Designing a nanobody against an MTH1187 family thiamine-binding protein

The site on this bacterial MTH1187 family thiamine-binding protein poses a problem of mixed chemistry. Its largely helical surface sets hydrophobic side chains among acids and bases, so a binder must cover the former without stranding the latter. All structures and binding outcomes here come from computation, and none has been measured.

Target sequence: MPMFQITIIPITGKTNIGVSDYIAEIIQFLKESKADYTLTPTATVVNCDTIEECFATMYKMHTLLFDRHNLPRIITNIMIDDRRDIKATPQDKIRDVEDKLI

Starting nanobody: QVQLVESGGGLVQAGGSLRLSCAASRSDLIIFFMGWYRQAPGKQRELVADISLSGGAFYADSVKGRFTIARDNAKNTAYLQMNSLKPEDTAVYYCNALYFLEALRALWGQGTQVTVSS

Predicted complex (target, then binder):
Amino acid sequence: MPMFQITIIPITGKTNIGVSDYIAEIIQFLKESKADYTLTPTATVVNCDTIEECFATMYKMHTLLFDRHNLPRIITNIMIDDRRDIKATPQDKIRDVEDKLI
Amino acid sequence: QVQLVESGGGLVQAGGSLRLSCAASRSDLIIFFMGWYRQAPGKQRELVADISLSGGAFYADSVKGRFTIARDNAKNTAYLQMNSLKPEDTAVYYCNALYFLEALRALWGQGTQVTVSS
């Protein structure tokens, strides 16, 4: 199953005012859309059923703030992990590393 | 070629109801998100409601509790039930569909006028 890690950086023209409120809007969208997501301090991880769904979800997350606010710029960083040889979730990957700790 | 066929707009008194429909011209597509945006004269287009392929719905704060979005995935059709309409809801409503065909595509309907009289 494909997954992606995404960091969305809204640029408001002012230093960091209200950034956490903007991120909360994006997370609320994922929650209400019933997406399979995990919020971390620096990024959001999303599991999808298909790579096409990953791209559709990335599009919605990036454009949501433009659709709701008059923002001049958004910078988005994305890492996609599309593993097809085994069926693994983000939690499976974390657990596999944790099981190897001494 | 894919088109969105919109219907259901019109003139209604405040407190009234309307139901918008939006059907994709191809039922064989996987449409990941369907929804409505609206644009009042002199204002920017704004998101009203969106529904994912799995049926998860997202609403603008201004319409929560009054509007309900639903979809029929077999027909690639979305419905927006608009209850307790207010003059502030007056706008052109545009259906939007986000799907993948060779590339990610955002398709827009022609727009449906909704007018709410006081």

Mutations are always in the binder, and numbering runs sequentially along each chain rather than by an antibody scheme. The starting design is the first running best.

The first variant changes F to W at position 32 and F to E at position 33. These CDR1 rings rest on target E52, E53 and A56, and on target F29, A56, T57 and K60, respectively. Applied to the running best, the pair is predicted to disfavor binding strongly. No reliable pose emerges. Burying an acid or crowding in a larger ring could each be responsible.

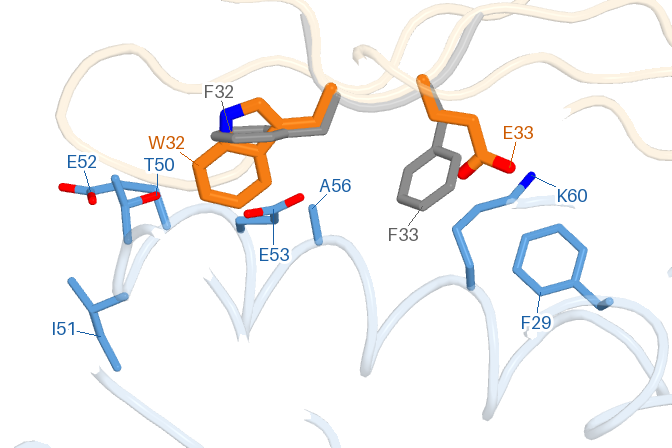
F to W at 32 and F to E at 33, overlaid on the earlier pose near target F29, E52, E53, A56 and K60, with old side chains gray, new ones orange and target residues blue. Throughout, dashed lines are the polar contacts of just the one model drawn; some don't hold up in repeat predictions, and the text doesn't count them.

The next variant combines F to N at position 32, S to A at position 52 and S to G at position 54. In CDR2, S52 hydrogen-bonds to the backbone of target S33, while S54 grazes target S33 and K34. This binder is predicted to engage the target less tightly than the running best does. N32 retains only target A56, the hydrogen bond disappears and G54 makes no lasting contact. New contacts with target L64 and R68 apparently fail to compensate.

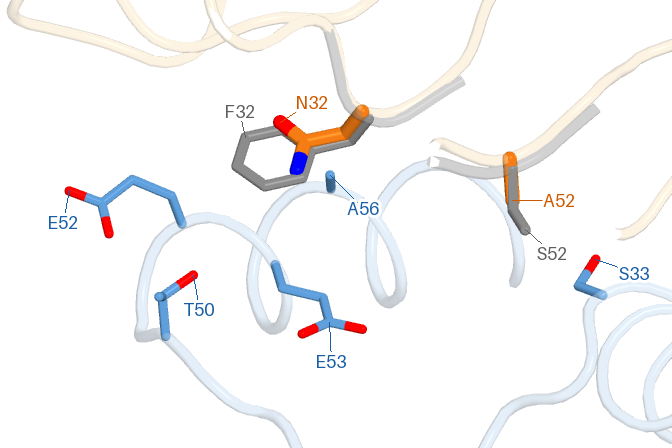
F to N at 32 and S to A at 52, with target S33, E52, E53 and A56.

In CDR3, A to E at position 106 replaces a methyl group that only brushes target Y59. Predicted binding improves. Glutamate packs against Y59 and hydrogen-bonds to it, probably because it has both the reach and an acceptor for the tyrosine hydroxyl. This variant becomes the running best.

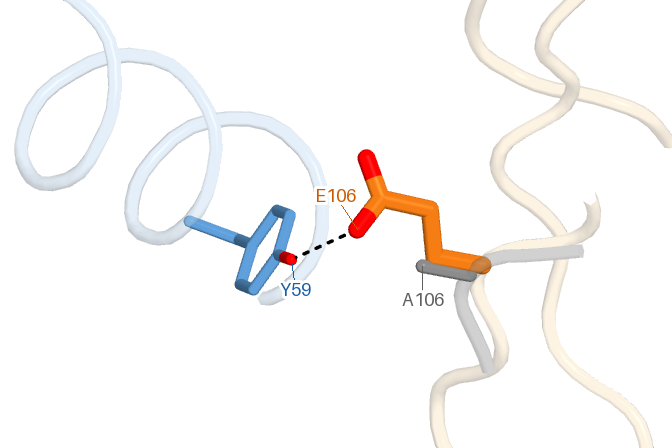
A to E at 106, with target Y59.

E to P at position 106 then replaces that partner of target Y59. The sequence containing proline is expected to bind more loosely. It still lies against Y59 but makes no hydrogen bond, suggesting that the polar interaction matters, although proline also constrains the backbone.

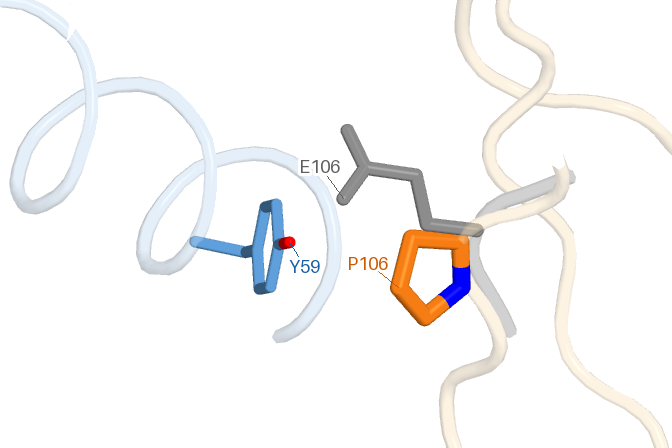
E to P at 106, with target Y59.

L to K at position 53 alters a CDR2 residue with no lasting target contact. The predicted affinity roughly equals that of the running best. Lysine forms a salt bridge with target D49, while binder F58 loses target Q28. An exposed ion pair may barely repay the cost of shedding water. The mutation is not kept.

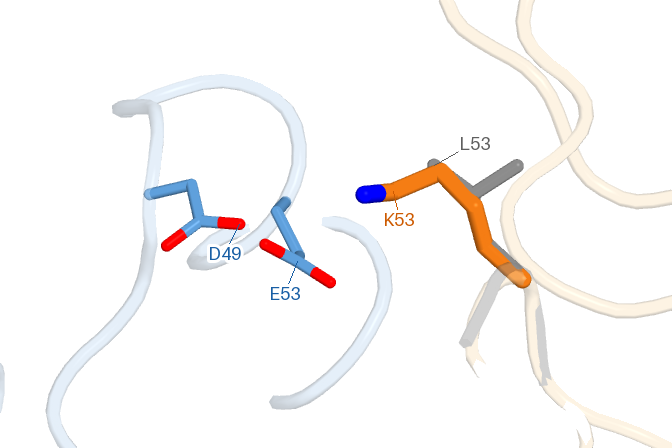
L to K at 53, with target D49 and E53.

L to P at position 98 changes a CDR3 leucine seated on target A56, Y59 and K60. The mutation strongly disfavors modelled binding. Both position 98 and binder L104 lose A56, and binder F100 shifts from target E52 to F55, A56 and Y59. Proline seems to reshape the loop while leaving the leucine's space poorly filled.

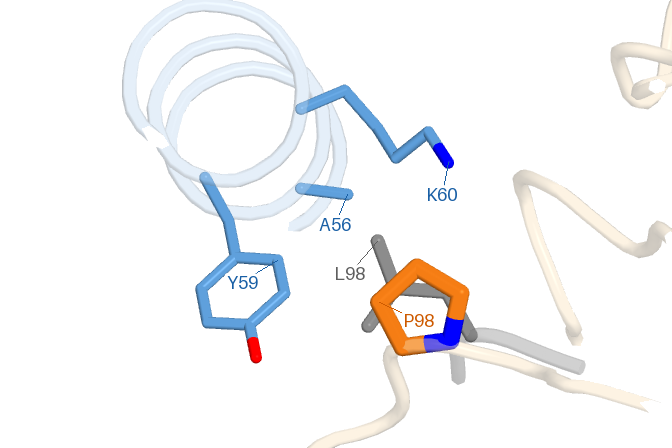
L to P at 98, with target A56, Y59 and K60.

Another variant pairs G to D at position 56 with F to V at position 58. The glycine skims target E32, S33 and K34, and the phenylalanine covers target Q28, F29 and E32. This binder is predicted to engage far less tightly. D56 gains a salt bridge with target K34, and V58 touches target F29, E32 and S33, but binder S52 and A57 lose their hydrogen bonds to the target backbone. CDR2 is probably displaced, though neither mutation is isolated.

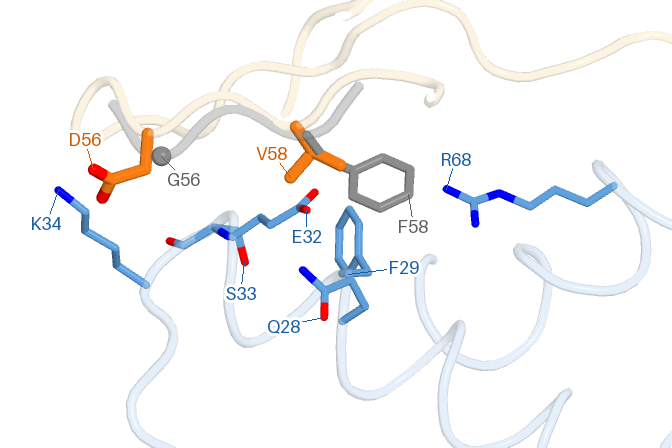
G to D at 56 and F to V at 58, with target Q28, F29, E32, S33 and K34.

G to F at position 56 tests the same glycine beside target E32, S33 and K34. Predicted binding falls sharply, and the complex cannot be placed with confidence. Together with the aspartate variant, this suggests that the turn needs glycine's small size or backbone freedom.

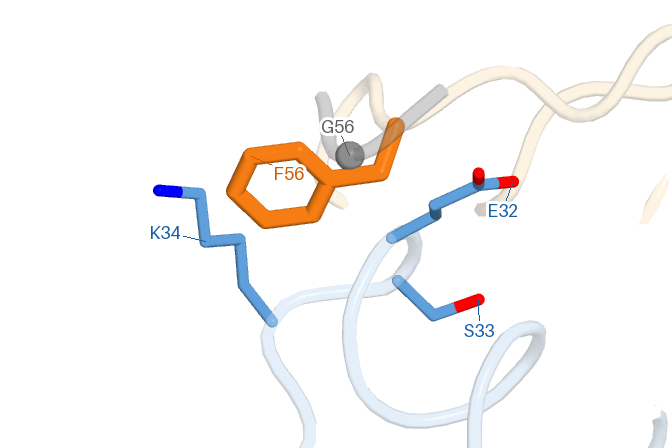
G to F at 56, with target E32, S33 and K34.

L to I at position 29, M to L at position 34 and S to G at position 54 come together. Only the serine reaches the target, lightly, at S33 and K34. The sequence is expected to bind more loosely. None of the new residues holds a target contact, and so small a change at the interface does not explain the loss.

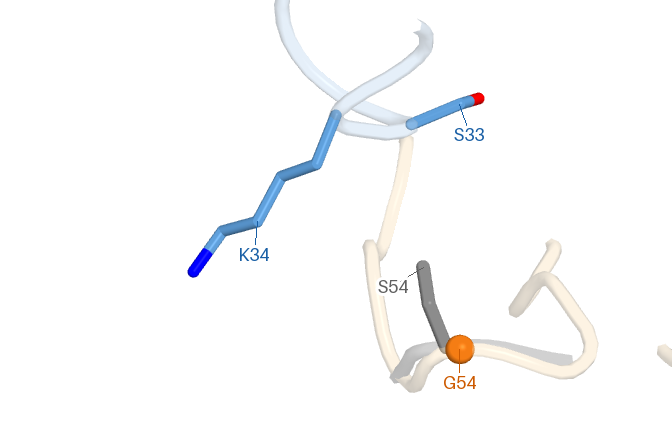
S to G at 54, with target S33 and K34.

F to Y at position 100 accompanies E to P at position 106, where the old residues meet target E52 and Y59, respectively. The predicted affinity trails that of the running best by a wide margin. Both packing contacts survive, but the hydrogen bond to Y59 goes. Since proline alone costs less, the added hydroxyl probably hurts too, for reasons the contacts do not reveal.

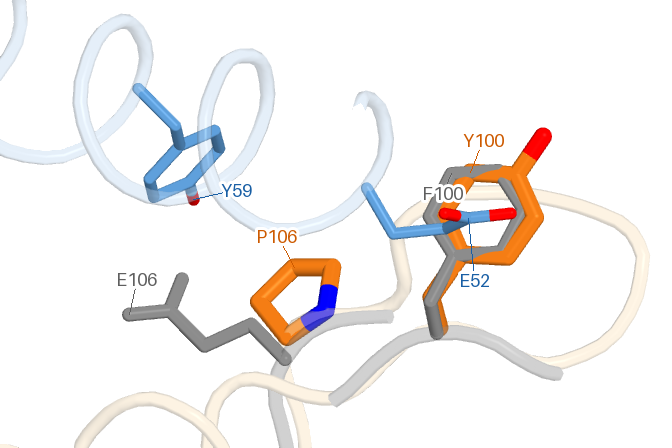
F to Y at 100 and E to P at 106, with target E52 and Y59.

L to K at position 53 returns alongside S to Y at position 54. The leucine has no steady partner, and the serine just reaches target S33 and K34. The pair favors predicted binding. K53 forms salt bridges with target D49 and E53, while Y54 hydrogen-bonds to both and packs on target K34 and E53. Binder S52 also settles against target S33. Lysine alone is neutral, so tyrosine likely supplies the gain, by itself or by organizing the lysine. Both mutations enter the running best.

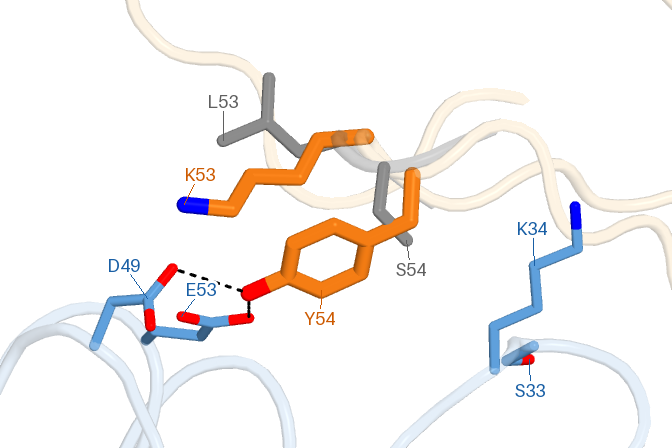
L to K at 53 and S to Y at 54, with target S33, K34, D49 and E53.

The following variant carries F to W at position 33, F to T at position 58 and L to M at position 104. F33 sits on target F29, A56, T57 and K60; F58 on target Q28, F29, E32 and L64; and L104 on target A56 and Y59. Modelled engagement is much weaker. W33 keeps the same partners, T58 retains only F29 and E32, and M104 trades Y59 for target E52 and F55. Altered hydrophobic shapes may fit poorly, but no single mutation can be blamed.

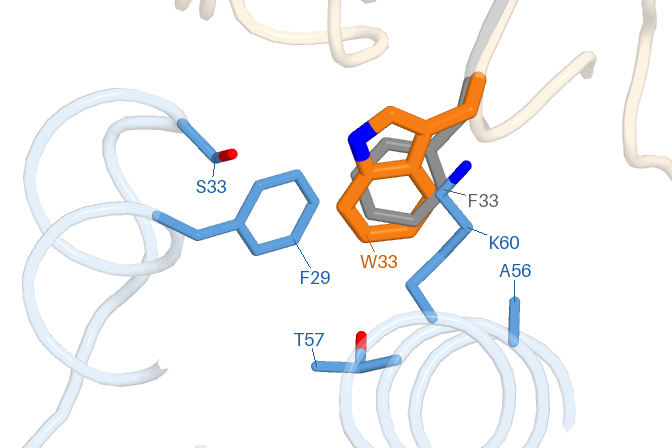
F to W at 33, with target F29, S33, A56, T57 and K60.

L to K at position 104 puts a charge where leucine touches target A56 and Y59. Predicted binding is greatly reduced. Lysine makes no stable contact, although binder F100 picks up target F55. The amine presumably prefers water to this hydrophobic patch.

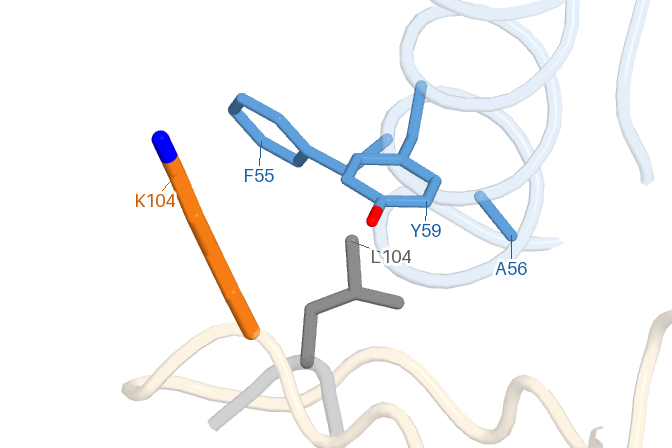
L to K at 104, with target F55, A56 and Y59.

S to G at position 52, Y to S at position 54 and A to T at position 57 all fall in CDR2. The old residues hydrogen-bond to the target's S33 backbone, its D49 and E53, and its E32 backbone, respectively. The sequence is expected to bind far more loosely. Positions 52 and 54 disengage, binder T57 scarcely reaches E32, and binder K53 loses target E53. That last loss fits the idea that tyrosine helps position the lysine.

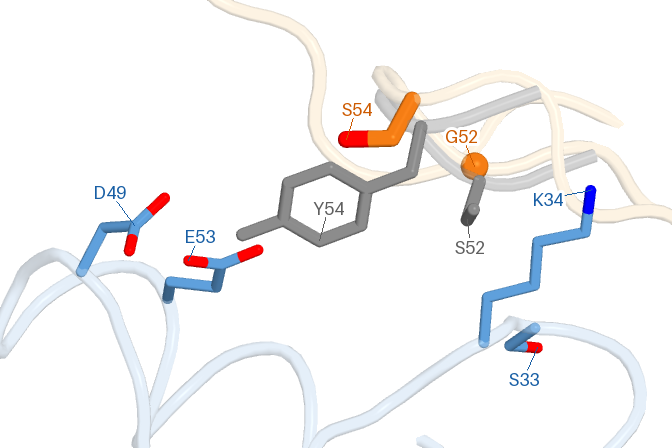
S to G at 52 and Y to S at 54, with target S33, K34, D49 and E53.

F to T at position 58 now joins Y to I at position 99 and E to D at position 102. F58 covers target Q28, F29, E32 and L64, while the two CDR3 residues have no steady partners. The predicted affinity exceeds that of the running best. T58 keeps F29 and E32, and binder A57 loses its backbone hydrogen bond, but framework Q44 and L47 gain hydrogen bonds to the backbone of target F66 and D67. The binder may seat slightly differently. Credit cannot be divided, and all three mutations are carried forward.

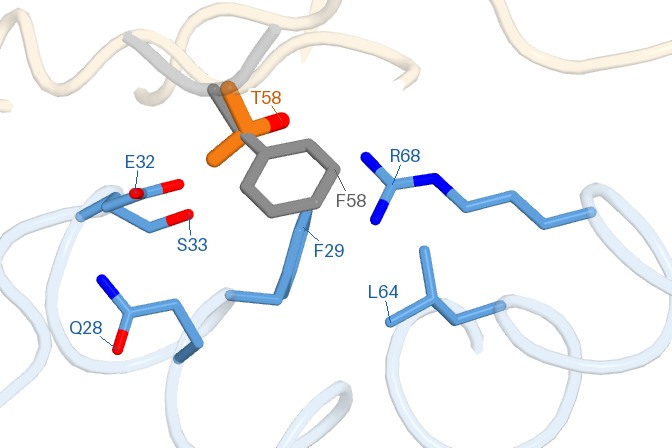
F to T at 58, with target Q28, F29, E32, L64 and R68.

F to V at position 33 is paired with D to E at position 50. F33 rests on target F29, A56, T57 and K60, while binder D50 touches F29 and forms a salt bridge with K60. The combination strongly disfavors predicted binding and yields no dependable pose. Valine may leave a cavity, and the longer acid may misalign the ion pair.

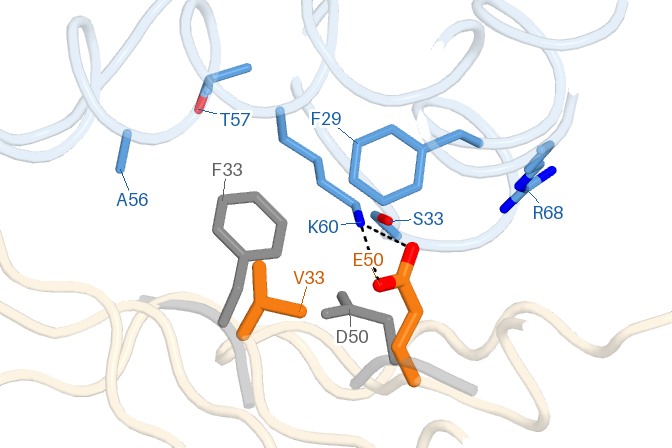
F to V at 33 and D to E at 50, with target F29, A56, T57 and K60.

L to Y at position 98 enlarges the residue lying on target A56, Y59 and K60. This binder is predicted to engage far less tightly. Tyrosine loses A56, binder D50 leaves target F29, and the Q44 and L47 hydrogen bonds vanish, despite a salt bridge gained between binder K64 and target E32. With proline also losing A56, leucine's shape appears particularly well matched.

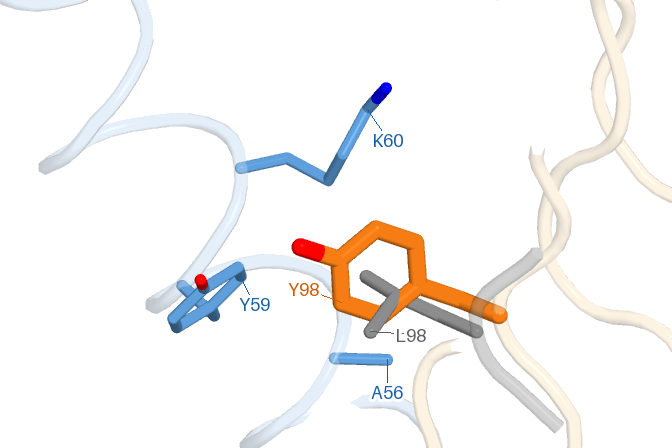
L to Y at 98, with target A56, Y59 and K60.

The best design overall carries K53, Y54, T58, I99, D102 and E106. It has a confidently modelled interface and is predicted to bind far better than the start.

Final sequence: QVQLVESGGGLVQAGGSLRLSCAASRSDLIIFFMGWYRQAPGKQRELVADISKYGGATYADSVKGRFTIARDNAKNTAYLQMNSLKPEDTAVYYCNALIFLDALRELWGQGTQVTVSS

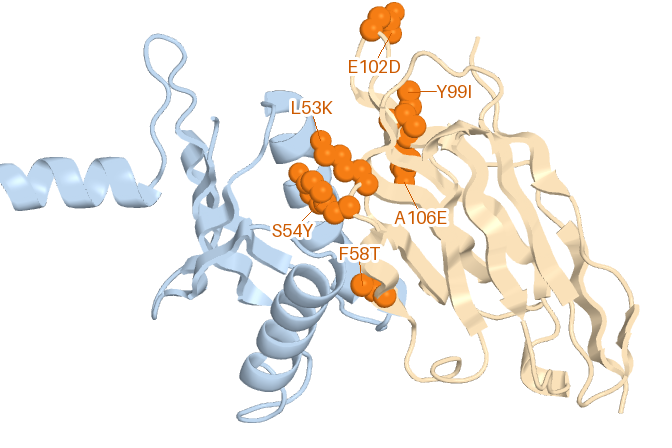
The whole final complex, with the target pale blue, the binder pale orange and side chains that differ from the start as orange spheres.

The predictions favor a closely fitted hydrophobic core around target F29, A56, Y59 and the stem of K60, supplied by binder F33, L98 and L104 and flanked by F32 and F100. Evidence is most direct for the two leucines, since the phenylalanines change only in combinations. Around that core, the models favor polar partners: glutamate at 106 for target Y59, and tyrosine at 54 with lysine at 53 for target D49 and E53. Binder D50 pairs with target K60, S52 holds the backbone of target S33, and framework Y37, Q44 and L47 secure target F66 and D67. Position 58 can do without its ring, at least alongside I99 and D102. The predictions argue against charge at 104, proline at 98 or 106, tyrosine at 98 and a side chain at 56, and against counting on an added salt bridge alone to strengthen binding.